Nanobody design against an HPt domain-containing protein

The site on this HPt domain-containing protein mixes two kinds of chemistry. Its largely helical surface carries leucine, valine and methionine side chains, which favor burial, beside charged and polar groups, which are costly to strip of water unless they find a partner. A binder, here a 120-residue nanobody, has to accommodate both with its three CDR loops.

Target sequence: MTDKPHLDEEALAELQDVMEDEFEVLIQTYLADSRTRLDSLRQNLEAGDADAFAKTAHSFKGSCINIGAPCLGALCMEAEQAGKAGNLDEAEPIVEAIEVEFSEVTTRLKSFGEST

Starting nanobody: EVQLVESGGGLVQPGGSLRLSCTTSTSIPMLIAVGWYRQAPGKQRELVASISLSGKLEYADSMKGRFTISRDNARNTVFLEMNNLTTEDTAVYYCNAIQGAVGMGLSDYWGQGTQVTVSS

In silico complex, binder last:
């Protein structure tokens, strides 16, 4: 939906080189943590807890930047701003976009880990 | 930037015990390794114990059986349980974290250190 790449594969390959055998564990950890954070965003939204929503989105944004997922990171930044503004009424479409983009990132990360 | 805050140091008699804590500003599962190093006056900094992202533990040989590293991911905290302390354990103990991140590679982060003094 944006012009940001789903996954910055060149930068991720550089990280893979330096991490060696811990790289695959990083990918799996990122995916598991991200699933948990996405579930938390849903729960925070249902509870109307704008502060927890913003904190979860902030944490999710950070891990997306670290793994090289700039499109997902940008969506997490939008979610964080909505939570900081207390504007959860407009957060539902943002969370839906995060779910779609996370599915895309998941596919690309799994393919990246298998290729080299 | 990862920030590390140590606590739990102090003065203890030989044979005593201490528990060091290190709280990280980011979740521990996103750090490749978290651990403890120490530096005695006039000596090089040396590994005490570490725990990797995959859960692998490493201890310096002289600490095996006396020291235990553990982590509480929910609180972003790593602990070092130190038992049967001797004067040779007197040092500044530093928390260390290694972060892997796209664009940055591997980065070491260090706490300010906490003094452990073992004296009769």
């Amino acid at each position: 939906m944006t012009d940001k790449p789903h996954l910055d594969e060149e930068a991720l390959a550089e990280l893979q080189d330096v991490m060696e055998d811990e790289f695959e564990v990083l990918i799996q950890t990122y995916l598991a943590d991200s699933r948990t954070r996405l579930d938390s965003l849903r729960q925070n939204l249902e509870a109307g807890d704008a502060d927890a929503f913003a904190k979860t989105a902030h944490s999710f944004k950070g891990s997306c930047i670290n793994i090289g997922a700039p499109c997902l990171g940008a969506l997490c930044m939008e979610a964080e701003q909505a939570g900081k503004a207390g504007n959860l009424d407009e957060a539902e479409p943002i969370v839906e976009a995060i779910e779609v983009e996370f599915s895309e990132v998941t596919t690309r990360l799994k393919s990246f880990g298998e290729s080299t | 930037e990862v920030q590390l805050v140590e606590s739990g140091g102090g003065l203890v008699q030989p044979g005593g015990s201490l528990r060091l804590s290190c709280t990280t500003s980011t979740s521990i599962p996103m750090l490749i390794a978290v651990g403890w190093y120490r530096q005695a006056p006039g000596k090089q900094r040396e590994l005490v114990a570490s725990i990797s992202l995959s859960g692998k533990l490493e201890y310096a040989d002289s600490m095996k059986g006396r020291f235990t590293i553990s982590r509480d991911n929910a609180r972003n905290t790593v602990f070092l349980e130190m038992n049967n302390l001797t004067t040779e354990d007197t040092a500044v103990y530093y928390c260390n974290a290694i972060q892997g991140a796209v664009g940055m590679g591997l980065s070491d982060y260090w706490g300010q250190g906490t003094q452990v003094t073992v004296s009769s």

All structures and binding effects described here are computed, and none is measured. Numbering is sequential along each chain and follows no antibody scheme. Mutations are always in the binder, and each trial is compared with the parent sequence, the best design up to that point.

At the start, the binder's CDR1 rests Ile32 on target Met19. In CDR2, Leu53 lies against target Val25 and Leu26, while Ser54 hydrogen-bonds to target Glu22. In CDR3, Ala101 meets target Asn66 and Leu106 meets target Val18. Between them, binder Val102 nestles among target Ala11, Leu12, Asn66, Ile67 and Gly68, pairing backbone to backbone with Asn66.

The first trial is Ile32→Val/Ser54→Thr/Lys56→Asp/Leu106→Gln, and computed binding goes down sharply. The model finds no reliable placement for the variant. Glutamine puts a polar amide where leucine covered target Val18, and aspartate adds negative charge to the loop facing target Glu22. Either could be costly, but the effects cannot be separated.

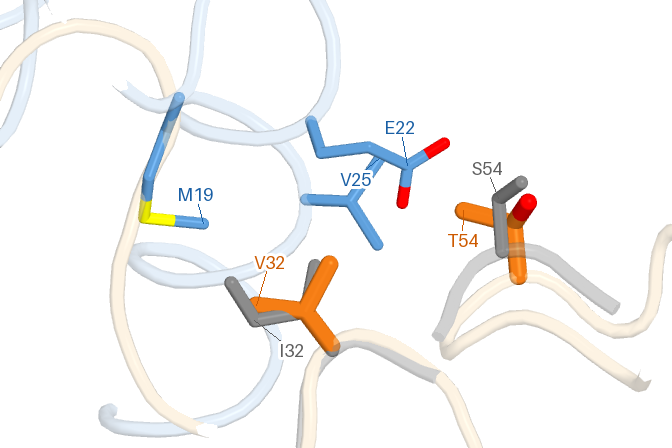
Ser54→Thr and Ile32→Val laid onto the parent pose near target Met19, Glu22 and Val25, with old side chains gray, new ones orange and target residues blue. Throughout, dashed lines are the polar contacts of just the one model drawn; the text counts only contacts that most of the models share.

Ser52→Arg, in CDR2, is predicted to be tolerated, with no clear change. Serine only grazes target Glu22, whereas arginine lies against it and forms a salt bridge. Binder Ser54 loses its backbone hydrogen bond to the same glutamate, so the gain and loss may cancel. The parent sequence stays.

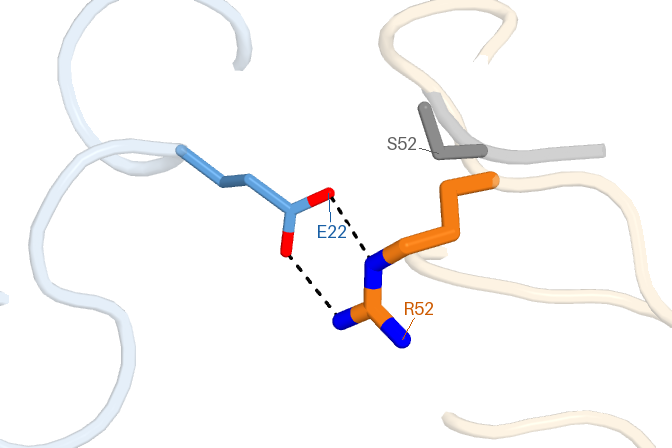
Ser52→Arg beside target Glu22.

Pro29→Ser/Ser52→Arg/Gly100→Ala/Ala101→Ser comes out ahead in the prediction. In CDR1, serine hydrogen-bonds to target Asp33, which proline barely reaches and could not donate to. Arg52 again bridges to target Glu22, while binder Ser54 gives up its hydrogen bonds there. Ala100 adds a methyl group against target Met19, and Ser101 keeps the contact with target Asn66. Since arginine alone changes little, the gain probably involves the other mutations. All four enter the parent sequence.

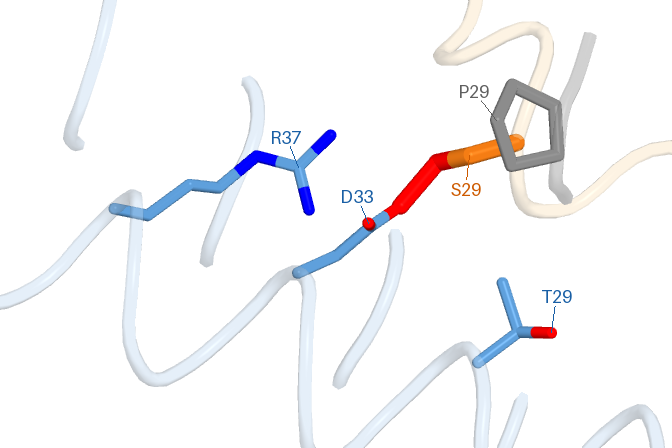
Pro29→Ser with target Thr29, Asp33 and Arg37.

With Gln99→Leu in CDR3, computed binding is essentially unchanged. Leucine settles against target Asn66, which glutamine only brushes, but a hydrocarbon may gain little from a polar amide. The mutation is not kept.

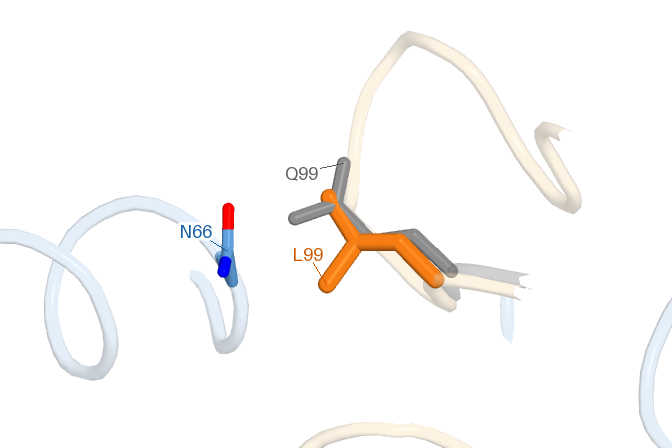
Gln99→Leu next to target Asn66.

Ile32→Gly/Gly105→Ser/Leu106→Thr is computed to be strongly unfavorable. None of the new residues holds a steady contact, so the packing on target Met19 and Val18 at these positions is gone. Binder Ser54 recovers its hydrogen bonds to target Glu22, which apparently cannot make up for the lost nonpolar cover.

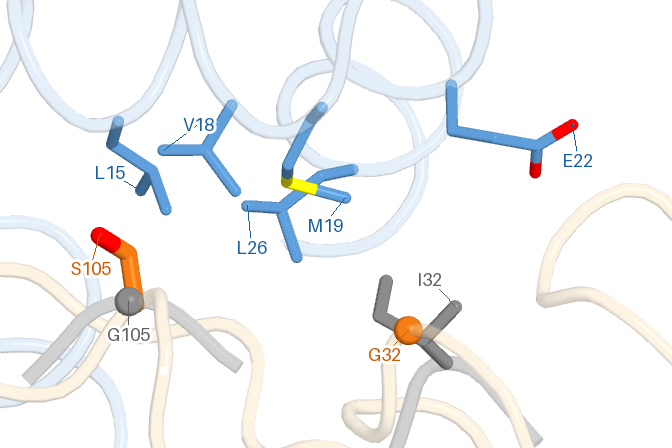
Ile32→Gly and Gly105→Ser near target Leu15, Val18 and Met19.

The Ser54→Trp variant is less likely to bind, by the model. Tryptophan presses on target Val25, which serine now only skims. The added contact does not explain the decline, though the bulky ring may be awkward to fit into CDR2.

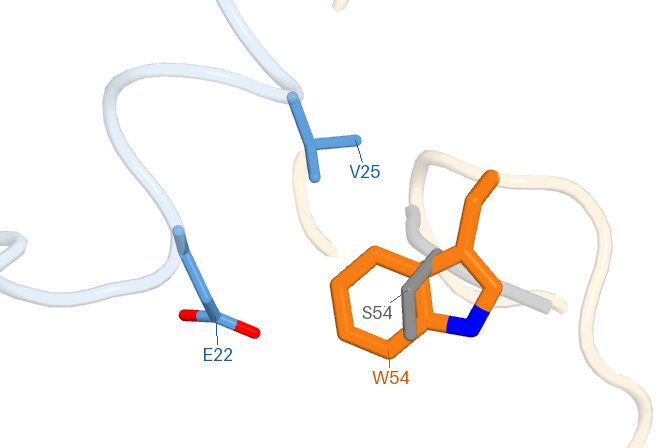
Ser54→Trp with target Glu22 and Val25.

Ser27→Lys/Met30→Leu/Leu53→Tyr/Val102→Leu comes out far behind in the prediction, with no dependable complex to inspect. In the parent sequence, Ser27 hydrogen-bonds to target Arg37, where lysine would bring like charges together, and Met30 leans on target Tyr30. Binder Leu53 and Val102 both sit against nonpolar target surface, where larger replacements might crowd. No single cause can be assigned.

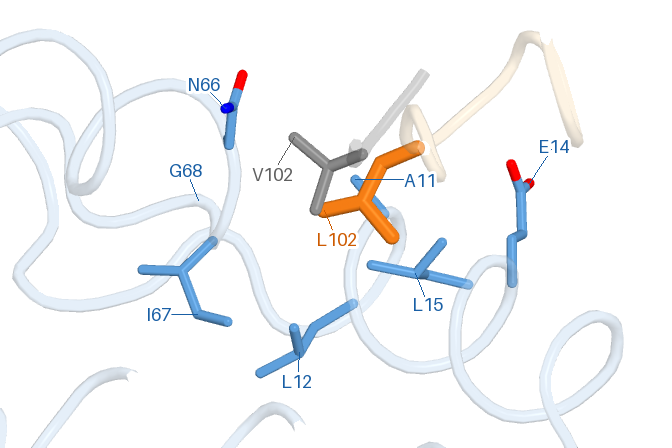
Val102→Leu laid onto the parent pose among target Ala11, Leu12, Leu15, Asn66, Ile67 and Gly68.

Met30→Ser leaves predicted binding about level. The binder loses its packing on target Tyr30, and serine makes only a glancing contact with target Leu26. This suggests that the methionine contributes little, but it remains in the parent sequence.

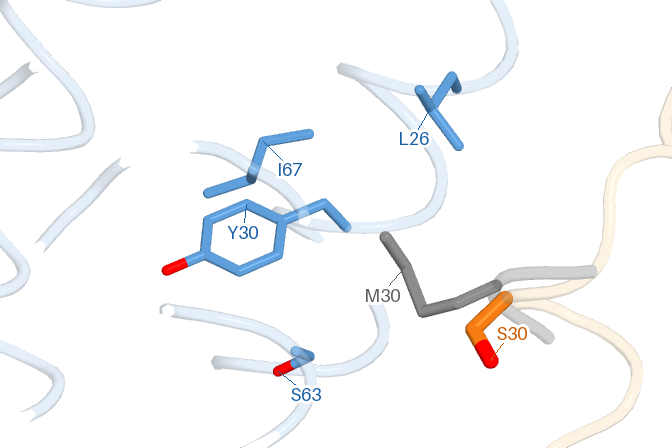
Met30→Ser near target Leu26 and Tyr30.

For Ser29→Arg/Ile32→Val/Arg52→Thr/Leu106→Val, computed binding goes down. Arg29 turns the hydrogen bond with target Asp33 into a salt bridge, while Thr52 reduces the bridge with target Glu22 to a hydrogen bond, and binder Ser54 bonds to that glutamate again. Val32 still rests on target Met19, but the shorter Val106 scarcely reaches target Val18. The lost bridge and the thinner packing are both possible causes.

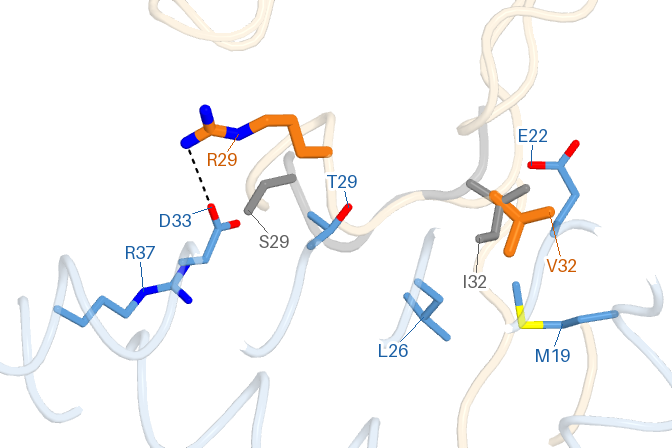
Ile32→Val and Ser29→Arg with target Met19, Glu22, Thr29 and Asp33.

Leu53→Val/Ala100→Lys/Val102→Ala/Leu106→Ser is predicted to be severely damaging, and the model cannot place the variant with confidence. The set shortens hydrophobic side chains in both CDR2 and CDR3 and puts a charge where alanine met target Met19. Together, these changes probably leave the nonpolar surface poorly matched.

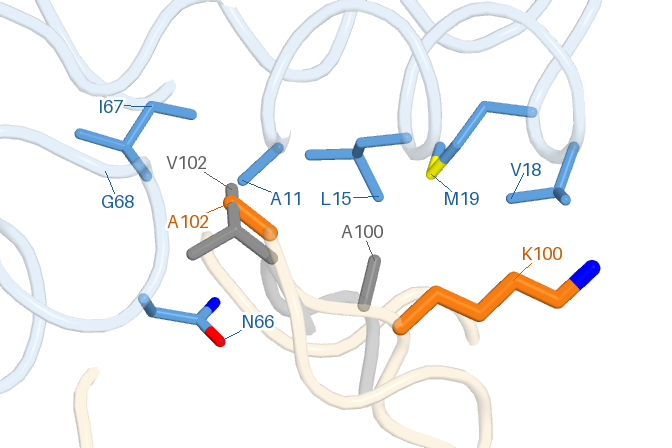
Val102→Ala and Ala100→Lys near target Ala11, Leu15, Met19 and Ile67.

Ser101→Asp is computed to be unfavorable. Serine fits against target Asn66, whereas aspartate only brushes it and target Leu15 and Ile65. Binder Arg52 gains packing on target Glu22, but that does not compensate. A carboxylate at position 101 probably loses water without finding a positive partner.

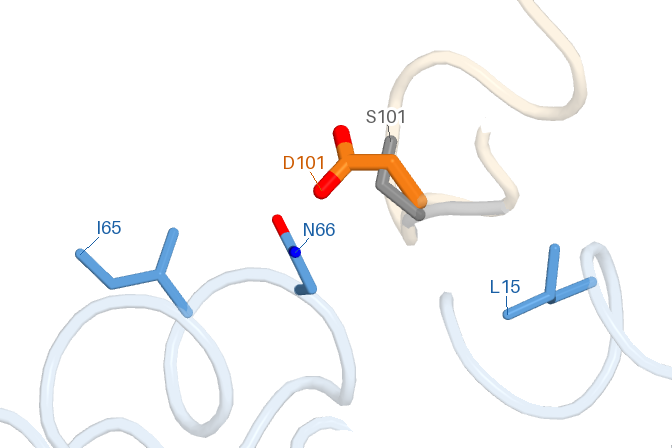
Ser101→Asp with target Leu15, Ile65 and Asn66.

Ile32→Trp/Ser101→Lys/Gly105→Ala comes out behind in the prediction. Tryptophan spans target Met19 and Glu22, lysine keeps the contact with target Asn66, and alanine lightly touches target Leu15 and Val18. Binder Ser54 also regains a hydrogen bond to target Glu22. These contacts do not account for the result, although added bulk or the lysine's charge may carry a cost.

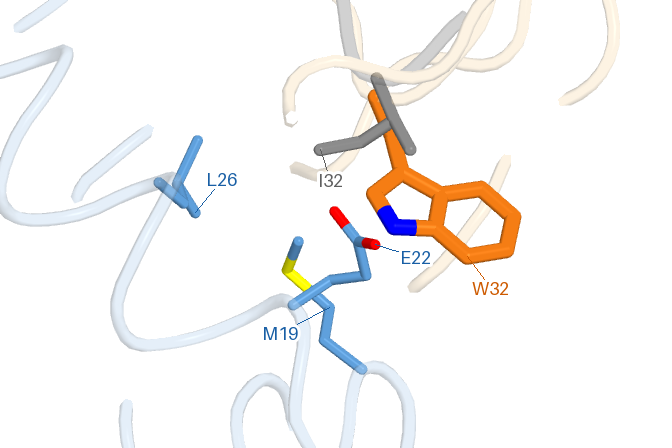
Ile32→Trp near target Met19, Glu22 and Leu26.

With Arg52→Tyr/Leu53→Asp/Ser54→Asp, the nanobody is much less likely to bind, by the model. Tyrosine loses the salt bridge to target Glu22, and Asp53 barely meets target Val25, Leu26 and Thr29, which leucine covered. Asp54, like serine, only grazes target Val25. A negatively charged CDR2 seems poorly suited to a hydrophobic patch bordered by glutamate.

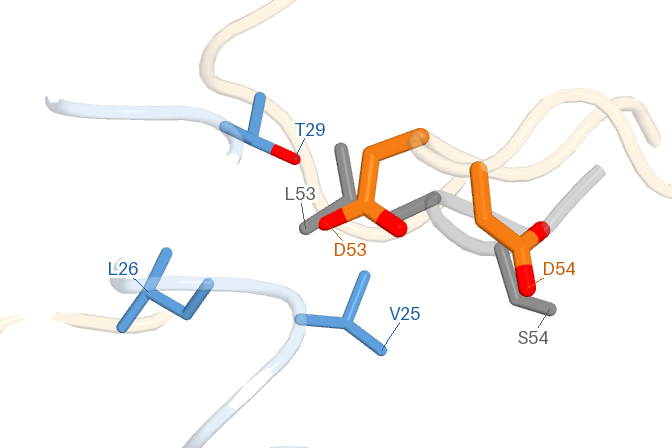
Leu53→Asp and Ser54→Asp facing target Val25, Leu26 and Thr29.

Ser29→His/Ala100→Ile/Ser101→Val sends computed binding far down and yields no trustworthy pose. It replaces the serine bonded to target Asp33 and puts branched side chains where small ones met target Met19 and Asn66. Crowding in CDR3 is plausible, though the histidine may contribute too.

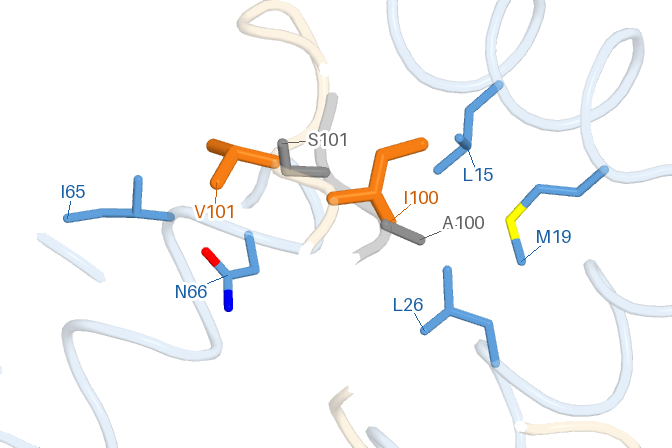
Ala100→Ile and Ser101→Val near target Leu15, Met19 and Asn66.

Ile32→Val on its own is predicted to be advantageous. Isoleucine packs against target Met19, while valine, one carbon shorter, only skims Met19 and Glu22. The contacts do not explain the gain, although a smaller side chain might let the loops settle more easily. The earlier losses in sets containing this mutation thus probably arose from its companions. Val32 joins the parent sequence.

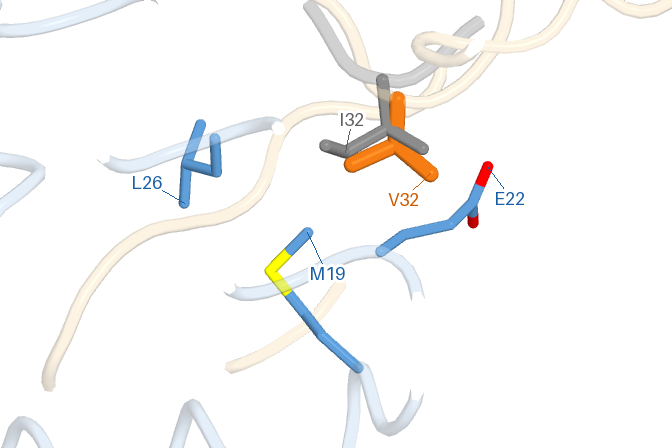
Ile32→Val with target Met19, Glu22 and Leu26.

Arg52→Met/Ala100→Lys/Ser101→Arg/Leu106→Trp is computed to be highly unfavorable, and no reliable complex emerges. Methionine cannot form the salt bridge with target Glu22. CDR3 meanwhile takes on long cationic side chains and a large ring where it faced target Met19, Asn66 and Val18, none of which offers an opposite charge. Any of these changes could be responsible.

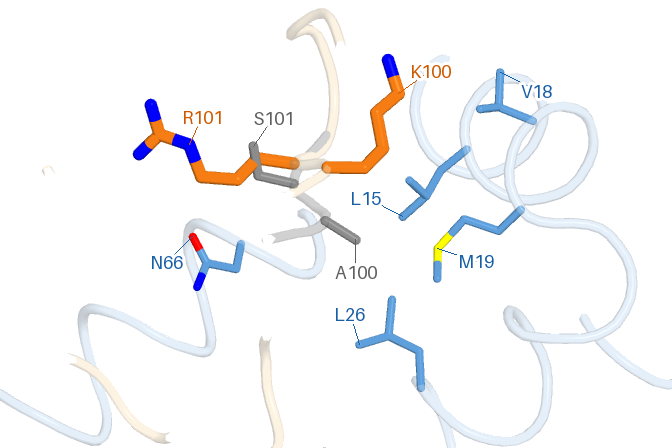
Ala100→Lys and Ser101→Arg near target Leu15, Val18, Met19 and Asn66.

With Leu53→Ile/Met104→Arg/Ser107→Thr, computed binding goes up. Isoleucine keeps leucine's packing on target Val25 and Leu26 and extends it to Glu22, and binder Ala100 now also rests on target Leu15. Positions 104 and 107 make no steady contact before or after. Closer nonpolar packing may explain the gain, but indirect effects on CDR3 cannot be excluded. All three mutations are kept.

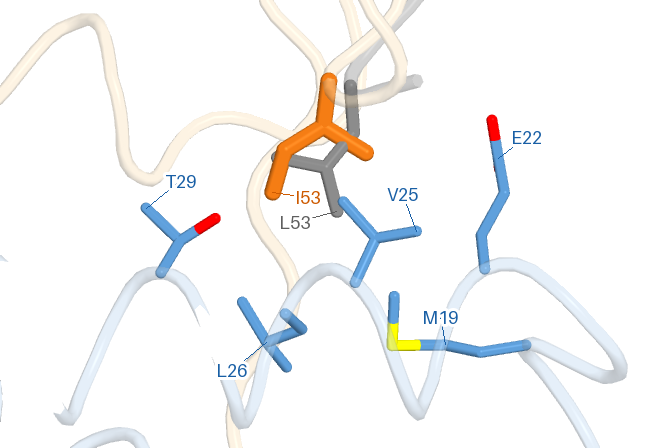
Leu53→Ile with target Glu22, Val25 and Leu26.

The resulting design is the best overall. It carries Pro29→Ser/Ile32→Val/Ser52→Arg/Leu53→Ile/Gly100→Ala/Ala101→Ser/Met104→Arg/Ser107→Thr, comes out far ahead of the start in the prediction, and has a confidently modelled interface.

Final nanobody: EVQLVESGGGLVQPGGSLRLSCTTSTSISMLVAVGWYRQAPGKQRELVASIRISGKLEYADSMKGRFTISRDNARNTVFLEMNNLTTEDTAVYYCNAIQASVGRGLTDYWGQGTQVTVSS

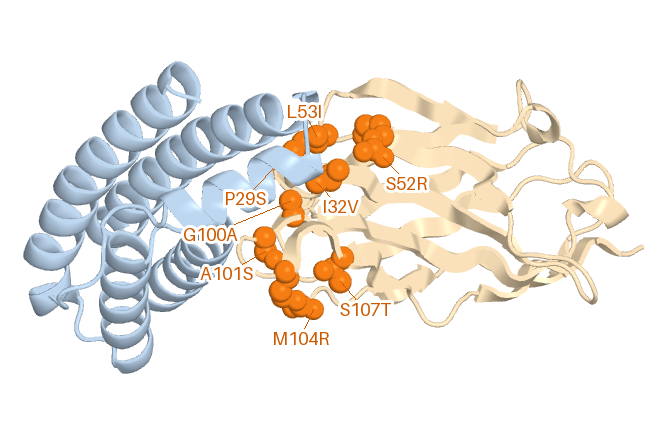
The whole final complex, with the target pale blue, the binder pale orange and side chains that differ from the start as orange spheres.

For this target, the predictions favor medium-sized aliphatic side chains on the nonpolar surface: binder Val102 against target Ala11, Leu12 and Ile67, with its backbone bond to Asn66; binder Leu106 on target Val18; and binder Ile53 on target Val25 and Leu26. Every variant that replaces Val102 or Leu106 falls behind, though neither is changed alone. Small residues appear to suit binder positions 100 and 101, with alanine on target Leu15 and Met19 and serine on target Asn66. Valine is preferred to isoleucine at binder position 32, while Met30 seems dispensable.

The favored design also pairs binder Arg52 with target Glu22 and binder Ser29 with target Asp33, although neither is shown to help by itself. The predictions argue against tryptophan at binder position 54 and aspartate at 101 and, less directly, against an acidic CDR2, bulk or charge at 100 and 101, and polar replacements for the aliphatic contacts. A new contact alone is a poor guide to computed binding on this surface.